Scientist: The target is a bacterial DUF4258 domain-containing protein: MLHDIREKIGRRQYEFSRHALDRMIIRDISVAEIEEAIQNSAKIIEDYPENKYGPSCLILGLTDAGRPLHIQCSHPTRTLLKIITVYEPNPMFWIGWRVRKGGKVH

The starting binder is a nanobody: QWQLVESGGGLVQAGGSLRLSCTASGFTFSSYFMGWYRQTAGNEREWVAFITNAGYIKYADSVKGRFTISRDNAKNTVYLQMNSLKPEDTAVYYCAANNPDSDPEIHWGQGTPVTVSS

Where do they meet?

Colleague: On a surface of target strands and loops. Numbering runs sequentially along each chain, without an antibody scheme. Binder F33 in CDR1 and F50 in CDR2 together cover target L62, P68, P91 and W97. Binder Y56 and K58 engage target E88, CDR3 reaches target K43, I95, W97 and R98, and the framework touches target P91 and M92. Every structure and effect here is computed, and none comes from a binding measurement.

Scientist: What does S to I at position 102 of the binder do?

Colleague: Predicted affinity increases, and this mutant becomes the running best. Neither side chain keeps a steady contact with the target from this CDR3 position, so the contacts do not explain the gain.

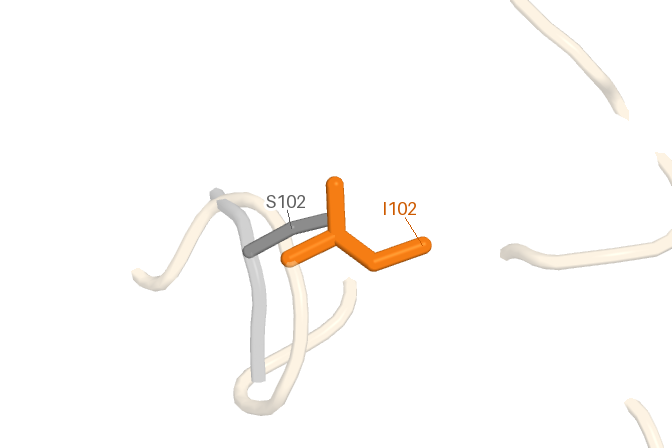
S to I at position 102, old side chain gray and new orange, with no target residue (otherwise blue) near enough to draw. Only one of the repeated predictions is pictured each time, with dashes for its possible hydrogen bonds; the description keeps to bonds found in a majority of the models.

Scientist: Building on that, what about Y to F at position 56, N to F at position 98 and D to R at position 101?

Colleague: Predicted affinity decreases sharply. In the running best, binder Y56 hydrogen-bonds to target R67 and E88, binder N98 rests on target W97, and binder D101 hydrogen-bonds to target S41 and touches K43. The mutant cannot be placed reliably, and no single replacement can be blamed.

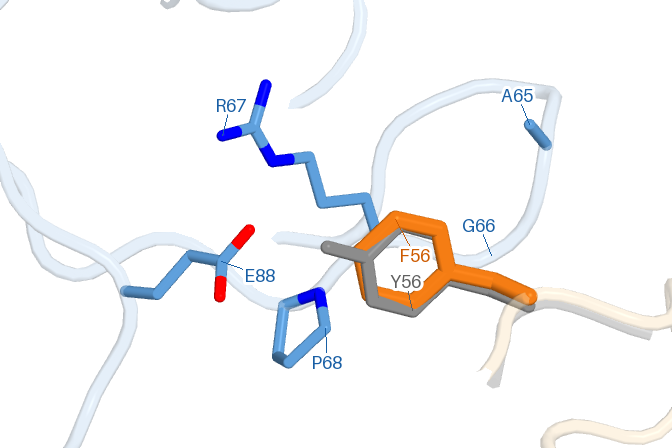
Y to F at position 56, with target G66, R67, P68 and E88.

Scientist: And N to L at position 98 alone?

Colleague: It brings a large decrease in predicted affinity. The binding geometry becomes uncertain. Leucine is close to asparagine in size, so the polar amide may matter beside target W97, perhaps by shaping CDR3.

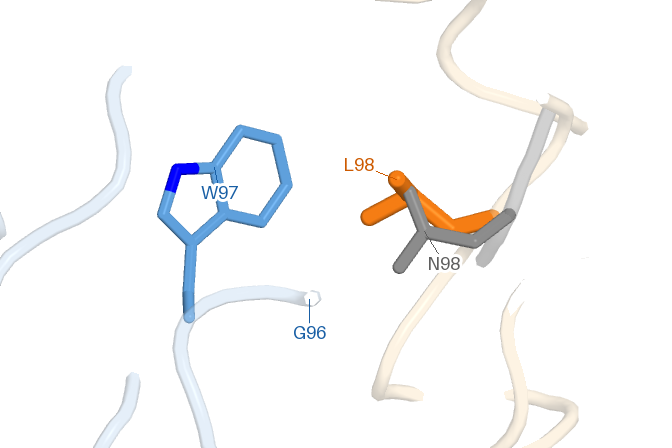
N to L at position 98, with target G96 and W97.

Scientist: How does Y to E at position 56 fare?

Colleague: Predicted affinity decreases steeply. The tyrosine lies against target G66, R67, P68 and E88, whereas the mutant has no dependable placement. Glutamate removes the ring and may also repel target E88.

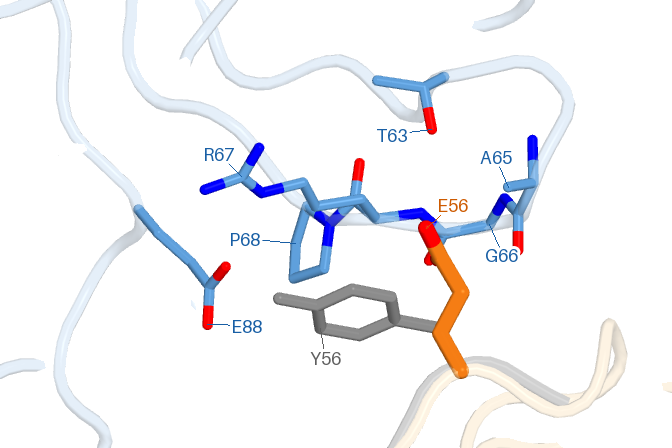
Y to E at position 56, laid onto the earlier design's pose, with target G66, R67, P68 and E88.

Scientist: What about P to L at position 100?

Colleague: The decrease in predicted affinity is large. This CDR3 proline touches target L60 and R98, and its backbone hydrogen-bonds to that arginine. The mutant's contacts are uncertain, but proline's rigid ring plausibly holds the loop in a shape that leucine does not.

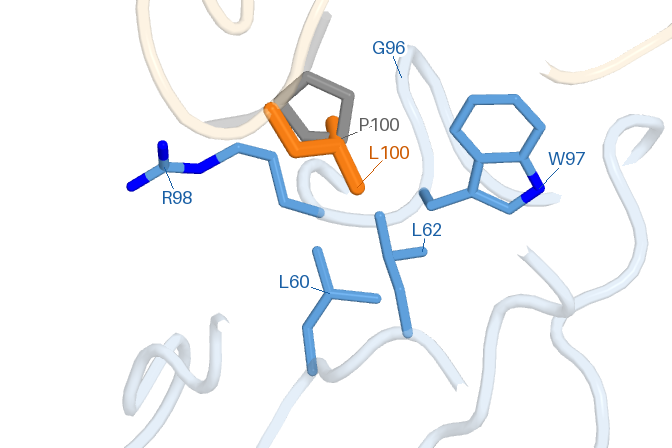
P to L at position 100, with target L60, W97 and R98.

Scientist: And Y to D at position 56?

Colleague: Predicted affinity decreases greatly, and no trustworthy complex emerges. Aspartate is acidic and even shorter than glutamate, so it probably cannot cover the target surface that the tyrosine does.

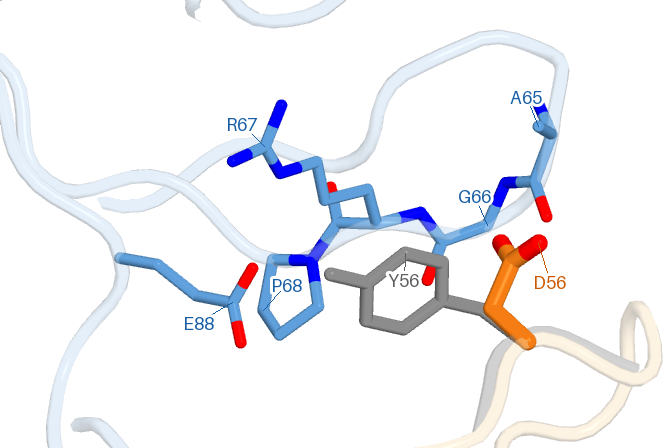
Y to D at position 56, laid onto the earlier design's pose, with target R67, P68 and E88.

Scientist: Suppose F to W at position 50, N to D at position 98 and P to A at position 104 come together.

Colleague: Together they decrease predicted affinity by a wide margin. Beforehand, binder F50 meets target P68, P91 and W97, binder N98 meets that same tryptophan, and binder P104 meets target R98. Afterwards the arrangement is unresolved. Added bulk, new charge or a looser loop could each contribute.

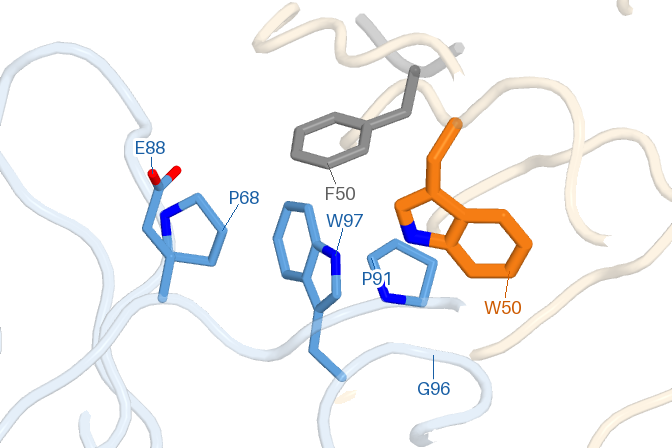
F to W at position 50, with target P68, P91 and W97.

Scientist: What of K to L at position 58, P to G at position 100 and I to N at position 106?

Colleague: Predicted affinity again decreases sharply, with no reliable docking. The mutant gives up the lysine that forms a salt bridge with target E88, the proline against target L60 and R98, and the isoleucine against target I95. Their effects cannot be separated.

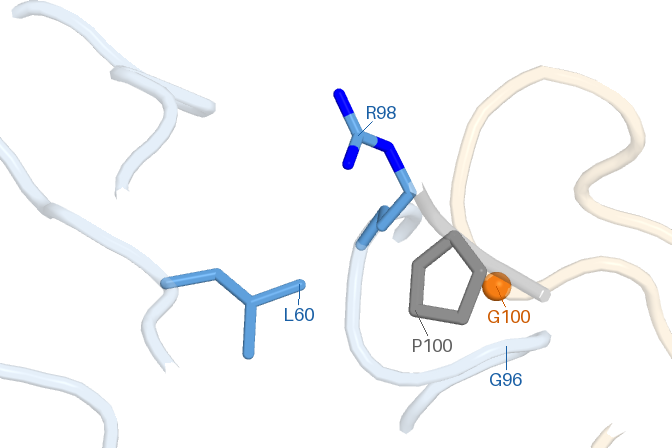
P to G at position 100, with target L60, G96 and R98.

Scientist: What does Y to S at position 56 give?

Colleague: A large decrease in predicted affinity, and an ill-defined complex. Serine keeps a hydroxyl, but probably holds it too near the backbone to reproduce tyrosine's bonds to target R67 and E88.

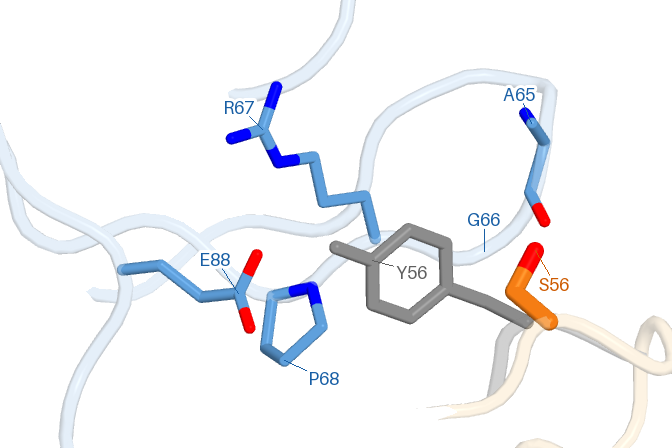
Y to S at position 56, laid onto the earlier design's pose, with target R67, P68 and E88.

Scientist: And Y to P at position 56?

Colleague: Here too predicted affinity decreases greatly, and the binder's placement is unclear. Proline has neither aromatic ring nor hydroxyl, and may distort CDR2. Taken together, the replacements here suggest that the site favors tyrosine's combination of packing and hydrogen bonding.

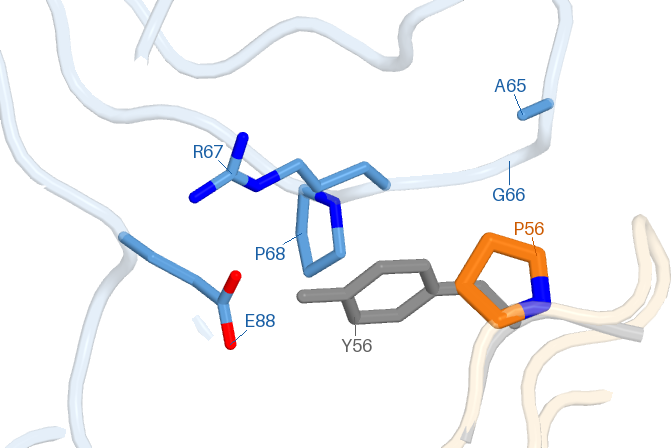
Y to P at position 56, laid onto the earlier design's pose, with target R67, P68 and E88.

Scientist: What about D to F at position 101?

Colleague: Predicted affinity increases greatly, making this the running best, with I102 retained. The aspartate hydrogen-bonds to target S41 and touches K43. Phenylalanine loses that bond but spreads across target S41, A42, K43, L60, G61 and L62. Burying this partly hydrophobic strand surface seems to outweigh losses elsewhere: binder E46 and W47 leave target M92, and binder I106 leaves target I95.

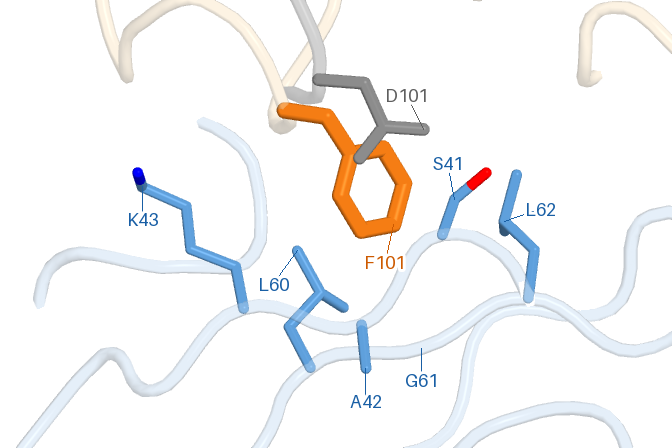
D to F at position 101, with target S41, A42, K43, L60, G61 and L62.

Scientist: From there, A to S at position 54?

Colleague: That decreases predicted affinity. The CDR2 alanine only grazes target D64, A65 and G66, and serine grazes just the last two. Such faint contacts offer little explanation.

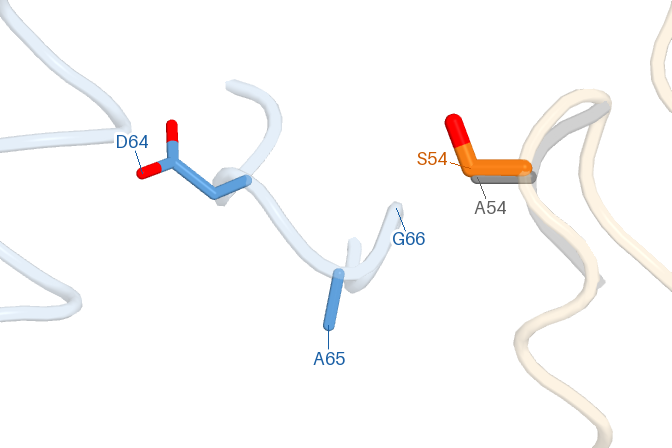
A to S at position 54, with target D64, A65 and G66.

Scientist: How about F to N at position 50?

Colleague: Predicted affinity decreases steeply. The ring spans target P68, P91 and W97, while asparagine reaches only W97. Binder N98 shifts from target W97 to a hydrogen bond with the target G96 backbone, binder P104 loses target V99, and binder I106 regains target I95. The new contacts apparently cannot make up for the lost nonpolar packing.

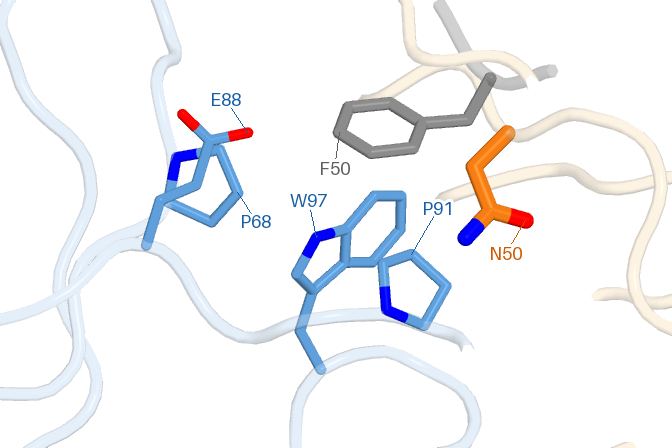
F to N at position 50, with target P68, P91 and W97.

Scientist: And T to S at position 52?

Colleague: A large decrease in predicted affinity follows. This CDR2 threonine hydrogen-bonds to the backbone of target G66. Serine touches that glycine without the bond, binder F50 loses target P91, and binder I106 picks up target I95. Threonine's methyl group may keep its hydroxyl aimed at the target.

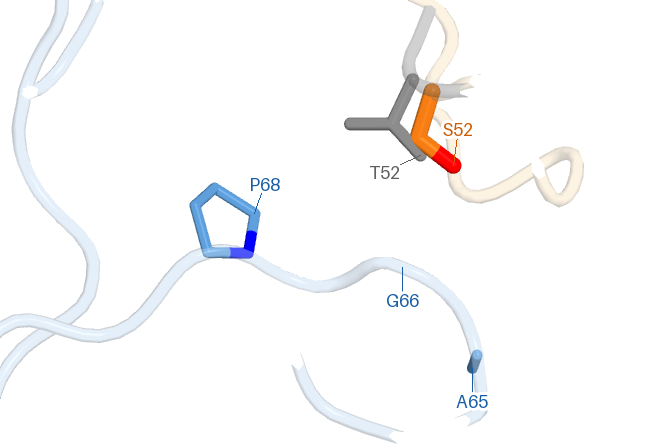
T to S at position 52, with target A65, G66 and P68.

Scientist: What happens with F to R at position 33, P to W at position 100 and I to Y at position 106?

Colleague: Predicted affinity decreases sharply. In the running best, binder F33 lies on target L62 and W97, binder P100 on target L60, W97 and R98, and binder I106 on target G96. The mutant finds no convincing fit. Charge on a hydrophobic patch or crowding in CDR3 could be responsible, but neither is isolated.

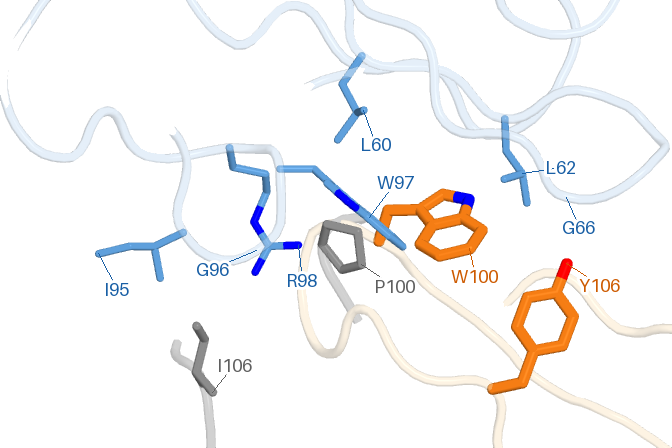
P to W at position 100 and I to Y at position 106, with target L60, I95, G96, W97 and R98.

Scientist: And A to R at position 54, F to L at position 101 and D to S at position 103?

Colleague: Predicted affinity increases, and all three enter the running best. Binder R54 is long enough to hydrogen-bond to the backbone of target T63 while lying against A65 and G66. Binder L101 keeps target S41, A42 and L62, a smaller footprint than phenylalanine's. Position 103 only brushes target R98 either way, and binder F33 gains target P68. The arginine's bond may help, but the credit belongs to the combination.

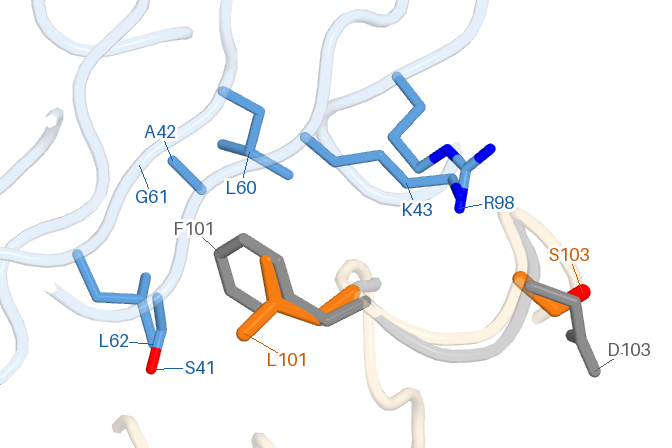
F to L at position 101 and D to S at position 103, with target S41, A42, L62 and R98.

Scientist: On that background, F to M at position 33?

Colleague: There is a large decrease in predicted affinity. Methionine keeps target L62 and W97 but loses P68. A flat, rigid ring probably fills this space better than a flexible chain, even a hydrophobic one.

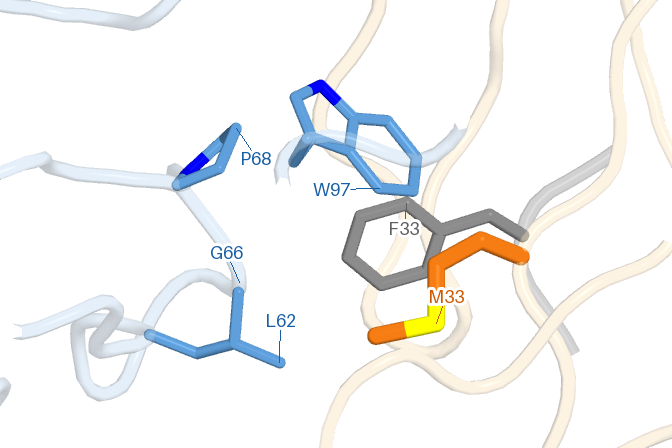
F to M at position 33, with target L62, P68 and W97.

Scientist: What about F to L at position 50?

Colleague: Predicted affinity decreases greatly. Like asparagine, leucine keeps target W97 and loses P68 and P91, suggesting that the ring's reach matters beyond hydrophobicity. Binder Y56 loses its bond to target R67, and binder N98 trades target W97 for a bond to the G96 backbone. Binder R54 gains a bond to target S41 and binder I106 touches target G96, apparently without compensating.

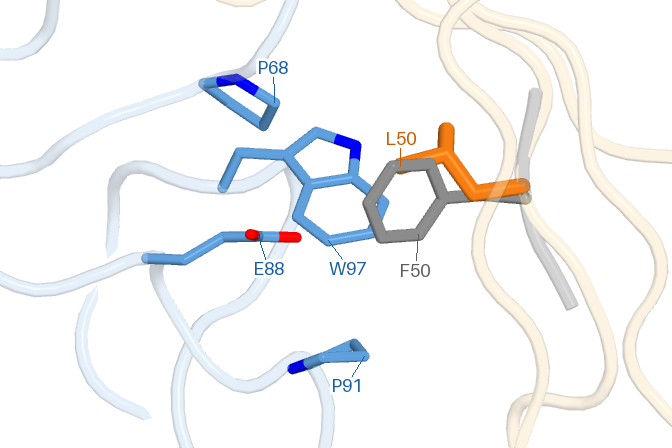
F to L at position 50, with target P68, P91 and W97.

Scientist: Which design is best overall?

Colleague: The one carrying A to R at position 54, D to L at position 101, S to I at position 102 and D to S at position 103. Its predicted affinity increases greatly over the start, and its interface is modelled with confidence.

Its sequence is: QWQLVESGGGLVQAGGSLRLSCTASGFTFSSYFMGWYRQTAGNEREWVAFITNRGYIKYADSVKGRFTISRDNAKNTVYLQMNSLKPEDTAVYYCAANNPLISPEIHWGQGTPVTVSS

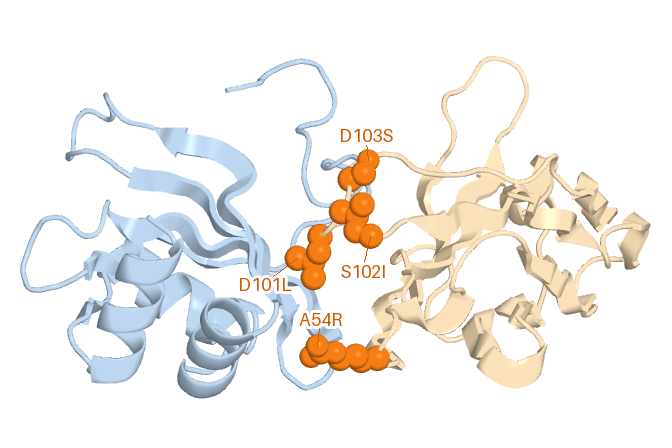
The whole final complex, target pale blue and binder pale orange, with side chains that differ from the start as orange spheres.

Scientist: So what does this target want from a binder?

Colleague: The predictions favor phenylalanines at binder positions 33 and 50, covering the hydrophobic patch of target L62, P68, P91 and W97. Beside it they favor well-placed polar groups in CDR2: T52 bonding to the target G66 backbone, and Y56 to target R67 and E88. Binder K58 pairs with target E88 and binder R54 bonds to the target T63 backbone, though neither contribution is isolated.

In CDR3 they favor N98 beside target W97, P100 against target L60 and R98, and a hydrophobic residue at 101 over target S41, A42 and L62, either phenylalanine or, alongside R54 and S103, leucine. Isoleucine at 102 is favored without an evident contact. The predictions argue against shrinking either phenylalanine at 33 or 50, replacing Y56, putting leucine at 98 or 100, or leaving aspartate at 101. Even the modest change to serine at 52 or 54 decreases predicted affinity.